User: The target is a hemerythrin-like domain-containing protein from Telmatospirillum.

Target sequence: MAGVSDTEDGVELSEEVMDGEHAAQIRLLESFERGLLENRNKDELVIVLDRLVEFTNLHFMSEEILMQQRAYPGVGVHVKEHDSLLEQVRKIQTVFNDGDQTMTVEELKTLRAWLVDHIKTKDQAFVSFLQKVRMEEV

Starting minibinder: MSRKFKLLKEFPIKPGESVSVELDDDGEIDEESDEIVEARIVLRVGDKEYSAKRKFTKKQAVRAAEILKEILKSQ

Backbone model:
Amino acid sequence: MAGVSDTEDGVELSEEVMDGEHAAQIRLLESFERGLLENRNKDELVIVLDRLVEFTNLHFMSEEILMQQRAYPGVGVHVKEHDSLLEQVRKIQTVFNDGDQTMTVEELKTLRAWLVDHIKTKDQAFVSFLQKVRMEEV
Amino acid sequence: MSRKFKLLKEFPIKPGESVSVELDDDGEIDEESDEIVEARIVLRVGDKEYSAKRKFTKKQAVRAAEILKEILKSQ
Repeated sequence: MAGVSDTEDGVELSEEVMDGEHAAQIRLLESFERGLLENRNKDELVIVLDRLVEFTNLHFMSEEILMQQRAYPGVGVHVKEHDSLLEQVRKIQTVFNDGDQTMTVEELKTLRAWLVDHIKTKDQAFVSFLQKVRMEEV
Repeated sequence: MSRKFKLLKEFPIKPGESVSVELDDDGEIDEESDEIVEARIVLRVGDKEYSAKRKFTKKQAVRAAEILKEILKSQ
């Protein structure tokens, strides 16, 4: 069991920062999903959805800047996937604002699955790259 | 004078490191406008710059840069 590595590894520190951003993103998504299920006021849900779009833009931008700073060779693929995910979030805004709650729920399920896959595969690939660079530095 | 990007705000992180918000618009952006414009978020580390462009309102761009600053500060 390797539960003591987060005090001395730069990889653990970087992973903690990225995990914190992912947690915030998922929390906003869950807040919107919960609000839909609870039939909360539409004007309130519009605000939550705007925050989700805003934070998603921020999270993706900061990843891209960090990837450039670290000369990550996969930054181009990341940017393309980020653009597609943002398009999906904006589609959800349109569907929700048009009042189609059934389609909003359907699109949210698609977004959640895609976002989880993105985190598990593409963001983890960046973390793995950072681990490799750190080992070469030492 | 370069009017391609206008500095909106700069957040220092530590000596030699900062995050800046620049608008990719020559005009003065009305602070009360919800208009989405291209904003450039710039990370400066020593002599190097790293940046990304995103579509934001002015308010969103500032908030994004503040959050990036906080992330980098915690490293």

Reply: All structures and outcomes here are computed, not measured by experiment.

User: The binder's Ile41, on strand 3, rests against the target's Met61 and Ile65. Is the Ile41 to Leu mutant a poorer binder than the starting design?

Reply: No, it is predicted to be equivalent, so the start remains the current lead. Leucine keeps only the Met61 contact, but binder Ala52 and Phe56 also settle against that methionine, perhaps compensating.

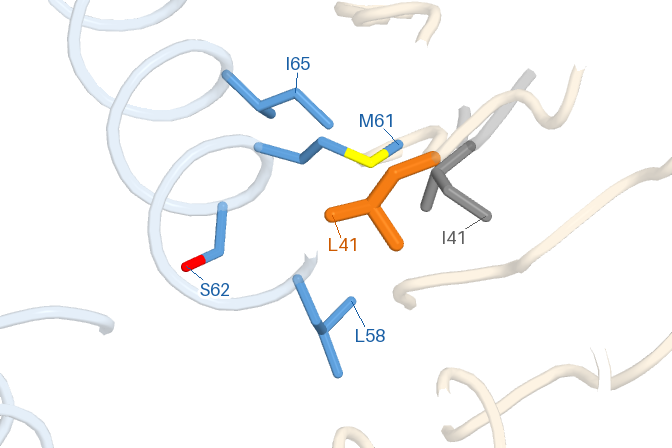
Ile41 to Leu, with the old side chain gray, the new one orange, and target Leu58, Met61, Ser62 and Ile65 blue. These views use one predicted model apiece and draw its polar contacts as dashes; a bond that most other predictions lack is treated as absent in the text.

User: Binder Ala52, on strand 4, touches target Ile65. What would you anticipate from Ala52 to Leu?

Reply: A decline in predicted binding. No reliable bound arrangement emerges, possibly because leucine needs more room than the target helix leaves.

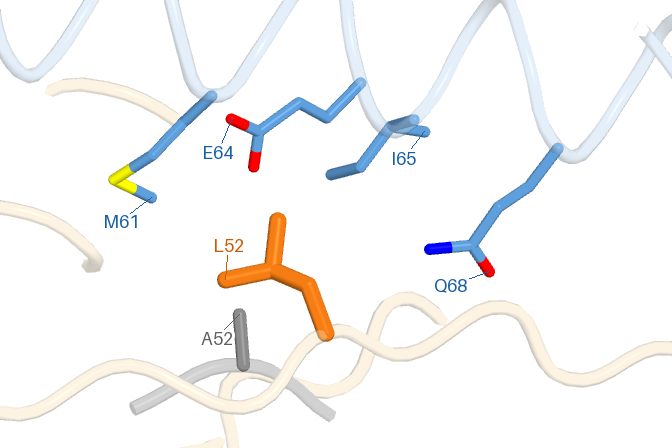
Ala52 to Leu, with target Met61, Glu64, Ile65 and Gln68.

User: Binder Ala64, on helix 1, grazes target Leu58 and Met61. Does Ala64 to His make the binder less sticky?

Reply: No, it is modelled as equally sticky. Histidine lies against target Asn57, Leu58 and Met61, but the cost of burying polar atoms may cancel the added contact.

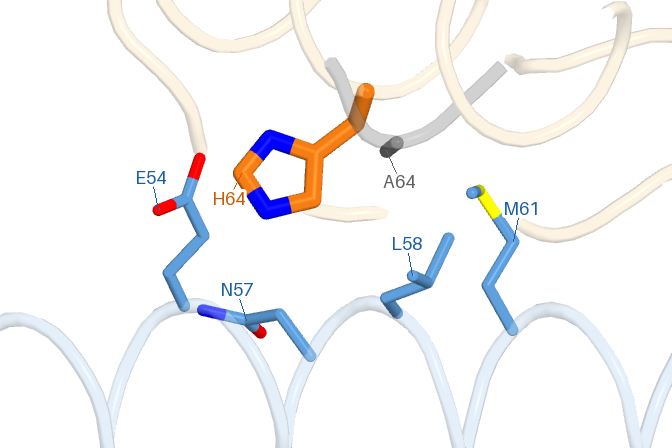
Ala64 to His, with target Glu54, Asn57, Leu58 and Met61.

User: Binder Arg54, on strand 4, forms a salt bridge with target Glu64. Would Arg54 to Gly bind better or worse?

Reply: Neither; the prediction is about the same. Glycine makes no lasting contact, suggesting that the bridge adds little in this design.

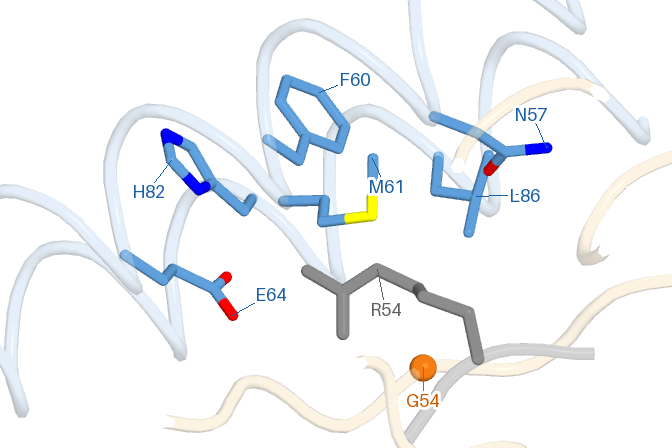
Arg54 to Gly, with target Asn57, Phe60, Met61 and Glu64.

User: Binder Gln60, on helix 1, leans on target Glu54. What is the expected effect of Gln60 to Lys?

Reply: It is expected to enhance binding greatly, and this mutant becomes the current lead. Lysine keeps that contact and forms salt bridges with target Asp50 and Glu54, while binder Arg63 loses its bridge to Glu54. Elsewhere, binder Glu17 hydrogen-bonds to the backbone of target Val11, and binder Val45 meets target Gly10. A positive charge plausibly suits the acidic patch, though the new loop contacts may share in the gain.

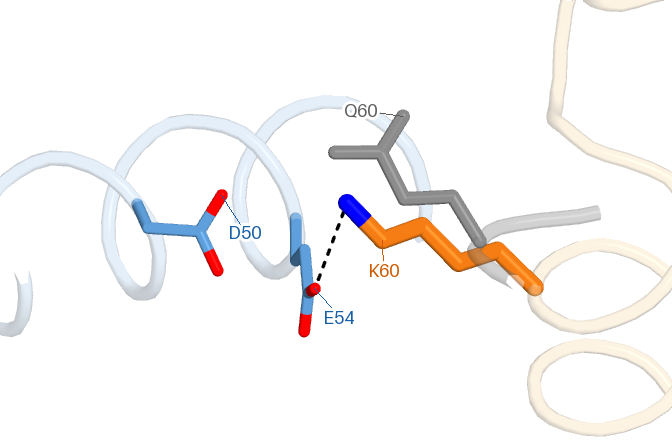
Gln60 to Lys, with target Asp50 and Glu54.

User: Binder Ser51, on strand 4, hydrogen-bonds through its backbone to target Gln68. Assess whether Ser51 to Val damages binding.

Reply: It does; predicted binding suffers. The backbone bond survives, but binder Glu17 and Val45 let go of target Val11 and Gly10. That loss may matter, though the local contacts don't explain it.

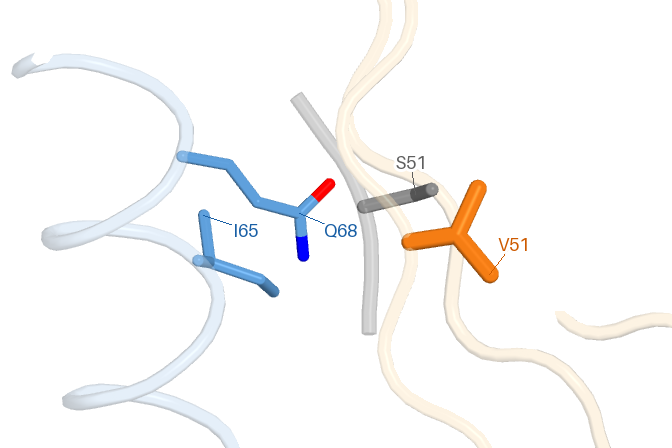
Ser51 to Val, with target Ile65 and Gln68.

User: Binder Lys60 pairs with target Asp50 and Glu54. Is the Lys60 to His mutant a poorer binder than the current lead?

Reply: Yes, it is predicted to be far poorer, and it cannot be placed on the target with confidence. Histidine's short, rigid and mostly neutral side chain probably fits this acidic patch badly.

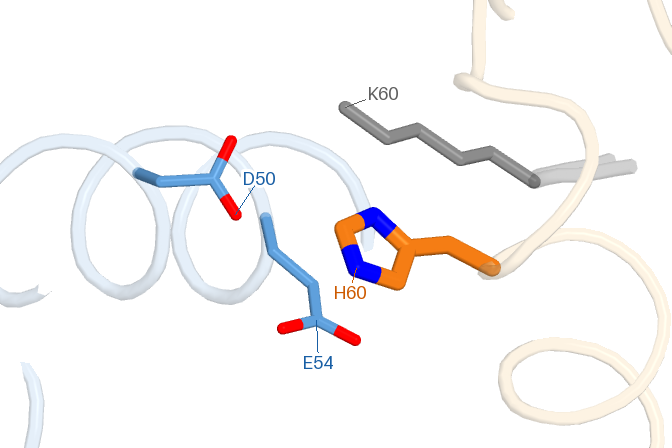
Lys60 to His, with target Asp50 and Glu54.

User: Binder Ile67, on helix 1, contacts target Leu58. What outcome would you anticipate for Ile67 to Trp?

Reply: A predicted improvement, so Trp67 joins Lys60 in the current lead. Tryptophan retains Leu58 and also reaches target Glu21, Met61 and Ser62. Its broad ring likely covers helical surface that isoleucine leaves open.

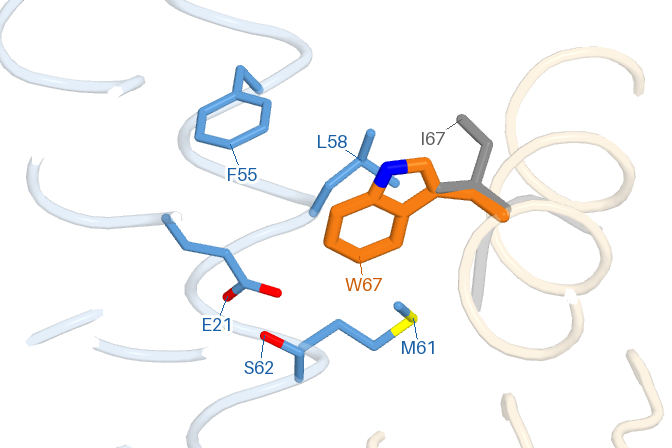
Ile67 to Trp, with target Glu21, Phe55, Leu58, Met61 and Ser62.

User: Binder Ala64 now sits against target Met61. With Ala64 to Pro, does the binder become less sticky?

Reply: Yes, far less sticky in the prediction. Proline touches target Leu58 as well as Met61, but it lacks a backbone amide hydrogen and probably distorts the binder's helix.

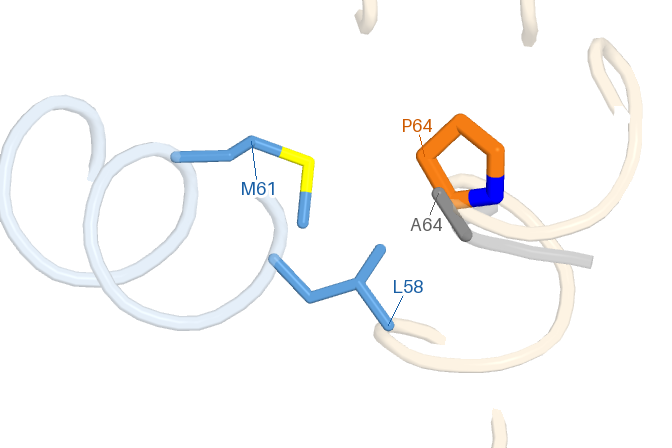
Ala64 to Pro, with target Leu58 and Met61.

User: Binder Val45, on strand 3, nestles against Gly10 in a target loop. Would Val45 to Leu bind better or worse?

Reply: Worse than the current lead, as modelled. Leucine only brushes target Val11 and Gln69, and binder Gln75 loses its hydrogen bonds to target Ser14. The longer side chain may displace the loop.

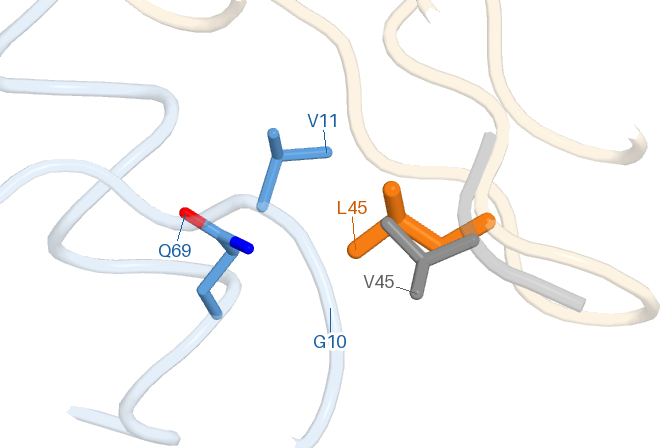
Val45 to Leu, with target Gly10, Val11 and Gln69.

User: Binder Tyr50, on strand 4, lies across target Gln68 and Gln69. Briefly, what is the expected effect of Tyr50 to Asn?

Reply: It is expected to diminish binding. Asparagine touches both glutamines but probably covers them less fully than an aromatic ring. Binder Lys60 also loses its bridge to target Asp50.

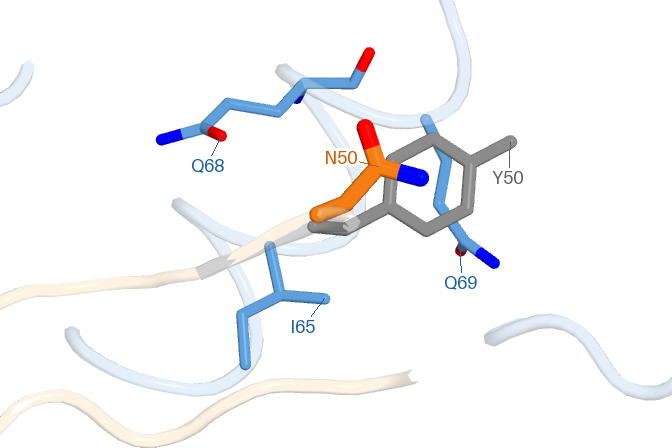
Tyr50 to Asn, with target Ile65, Gln68 and Gln69.

User: Binder Ser51 still has its backbone bond to target Gln68. Assess whether Ser51 to Glu damages binding.

Reply: It doesn't; computed binding is stable. Glutamate makes the same bond, as one might expect of a contact that uses no side-chain atoms from this position.

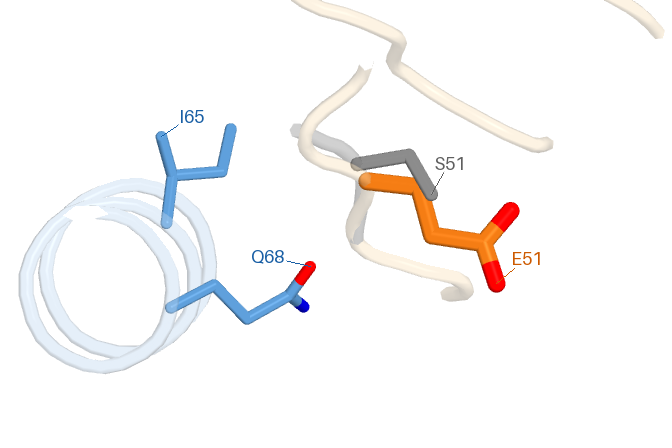
Ser51 to Glu, with target Ile65 and Gln68.

User: At that same backbone contact, does Ser51 to Leu give a poorer binder?

Reply: No, an equivalent one by prediction, with the bond to target Gln68 intact. Charged and greasy side chains both seem acceptable. Valine's setback might reflect its branching near the backbone, or the earlier design carrying it.

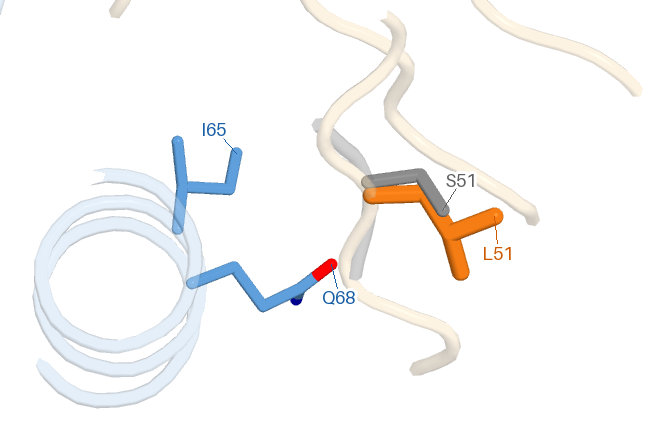
Ser51 to Leu, with target Ile65 and Gln68.

User: Binder Arg54 now hydrogen-bonds to target Asn57, lies along Asn57, Phe60 and Met61, and bridges to Glu64 and Asp83. What would you anticipate from Arg54 to Gly in the current lead?

Reply: A predicted decline. Glycine scarcely reaches target Asn57 and Met61, the binder shifts, and its Glu17 and Val45 lose the target loop. Arginine does more here than in the starting design, which probably explains why the same swap now has a cost.

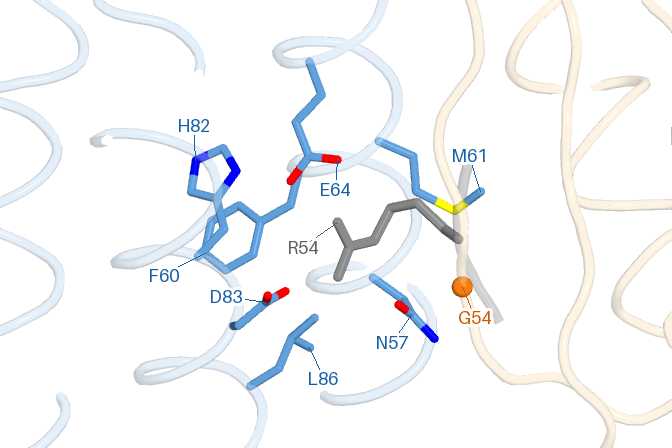
Arg54 to Gly, with target Asn57, Phe60, Met61, Glu64 and Asp83.

User: Binder Lys53, on strand 4, has no consistent contact with the target. Does Lys53 to Ile reduce stickiness?

Reply: No, the mutant is predicted to be just as sticky. Isoleucine finds no partner either, presumably because this side chain faces away.

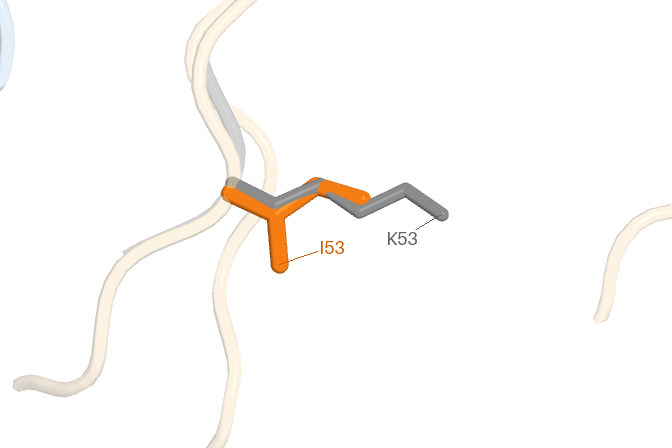
Lys53 to Ile, with no target residue near enough to draw.

User: Binder Ile41 now rests on target Met61 alone. Would Ile41 to Pro bind better or worse?

Reply: Worse, according to the prediction. Proline still touches Met61, and binder Trp67 gains hydrogen bonds to target Glu21 and Ser62, but binder Ala52 parts from target Ile65. Proline likely disturbs the strand's pairing within the sheet.

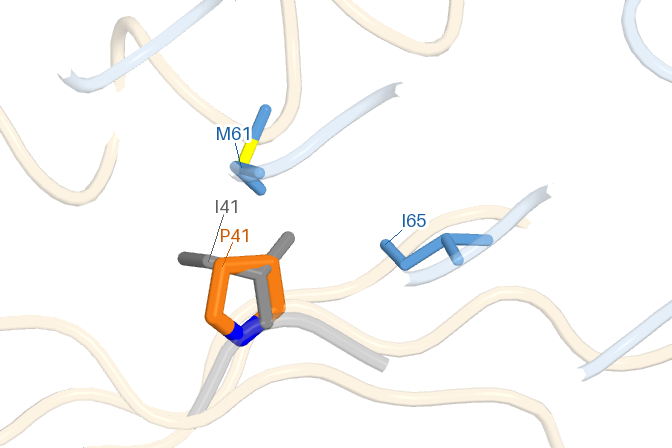
Ile41 to Pro, with target Met61 and Ile65.

User: Binder Lys60 now bridges to target Asp50 and leans on Glu54. What is the expected effect of the reversal, Lys60 to Gln?

Reply: Essentially none is expected, so Lys60 stays. Glutamine loses the bridge and only skims target Glu54. The contacts don't explain why lysine's large earlier advantage fades; perhaps Trp67 now steadies the complex enough to make the charge dispensable.

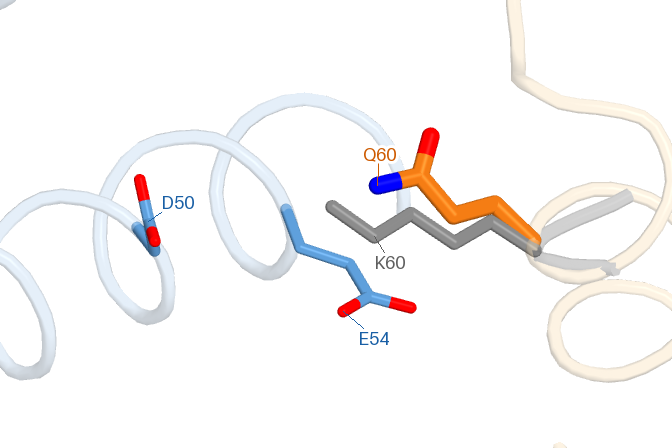
Lys60 to Gln, with target Asp50 and Glu54.

User: Binder Ala64 touches target Met61. Assess whether Ala64 to Met damages binding.

Reply: It does; modelled binding suffers badly. Methionine reaches target Glu54, Leu58 and Met61, but binder Arg54 loses its hydrogen bond to target Asn57 and its contact with Phe60, and binder Ala52 leaves target Ile65. Histidine is tolerated in the starting design, so bulk may become a wedge only once Trp67 shares this space.

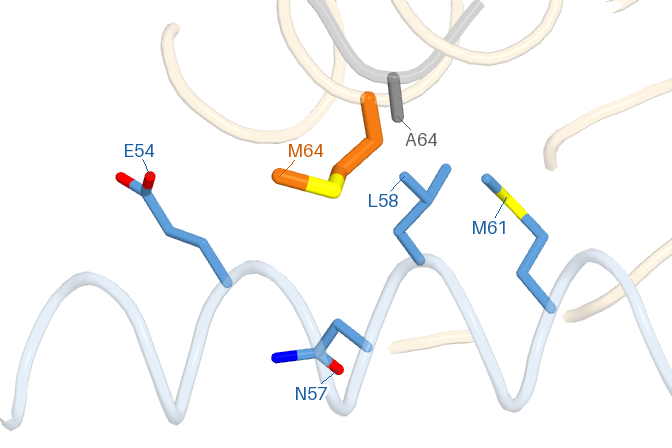
Ala64 to Met, with target Glu54, Asn57, Leu58 and Met61.

User: Binder Arg54 engages target Asn57, Phe60, Met61, Glu64 and Asp83. Is the Arg54 to Leu mutant a poorer binder?

Reply: No, it is computed to be equivalent. Leucine gives up the salt bridges and hydrogen bond yet stays against target Asn57 and Met61. Compared with glycine, this suggests that packing or strand support matters more than charge.

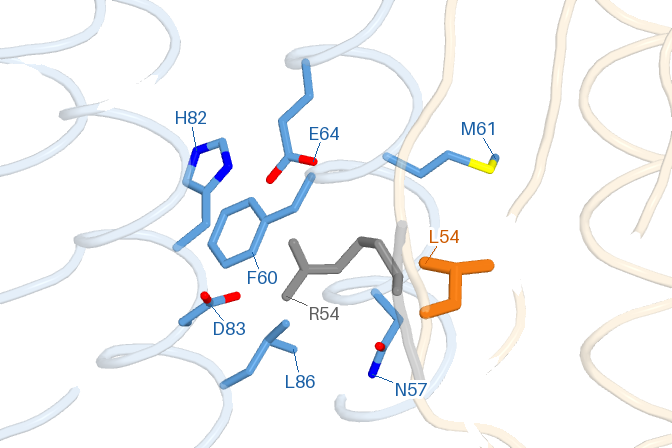
Arg54 to Leu, with target Asn57, Phe60, Met61, Glu64 and Asp83.

User: Which design is best overall?

Reply: The one carrying Gln60 to Lys and Ile67 to Trp. It is predicted to bind far better than the start, with a confidently modelled interface.

Final sequence: MSRKFKLLKEFPIKPGESVSVELDDDGEIDEESDEIVEARIVLRVGDKEYSAKRKFTKKKAVRAAEWLKEILKSQ

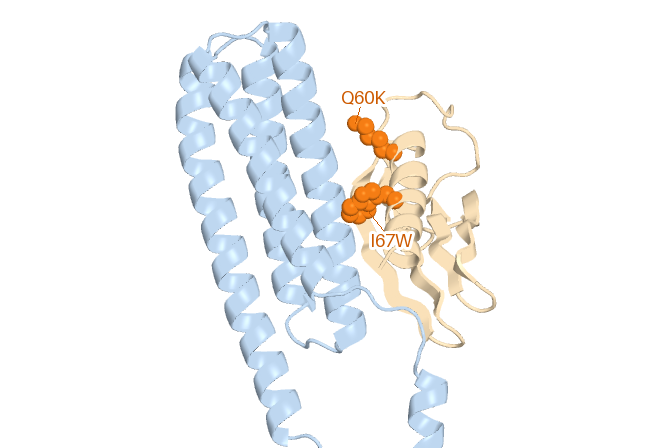
The final complex, with the target pale blue, the binder pale orange, and Lys60 and Trp67 as orange spheres.

User: What does this target want from a binder?

Reply: The predictions favor close packing over the target's Leu58, Met61 and Ile65. On the binder, that means a broad tryptophan at 67, small alanines at 52 and 64, and isoleucine or leucine at 41. Position 54 does best with a side chain able to lie against target Asn57 and Met61, as arginine and leucine both do.

Around that core, they favor binder Tyr50 over target Gln68 and Gln69, binder Val45 beside target Gly10, and binder Lys60 facing target Asp50 and Glu54, although glutamine serves about as well once Trp67 is present. Binder position 51 accepts glutamate or leucine, and 53 accepts isoleucine.

They disfavor proline at binder positions 41 and 64, methionine at 64, leucine at 45 or 52, histidine at 60, asparagine at 50, valine at 51 and, in the improved design, glycine at 54.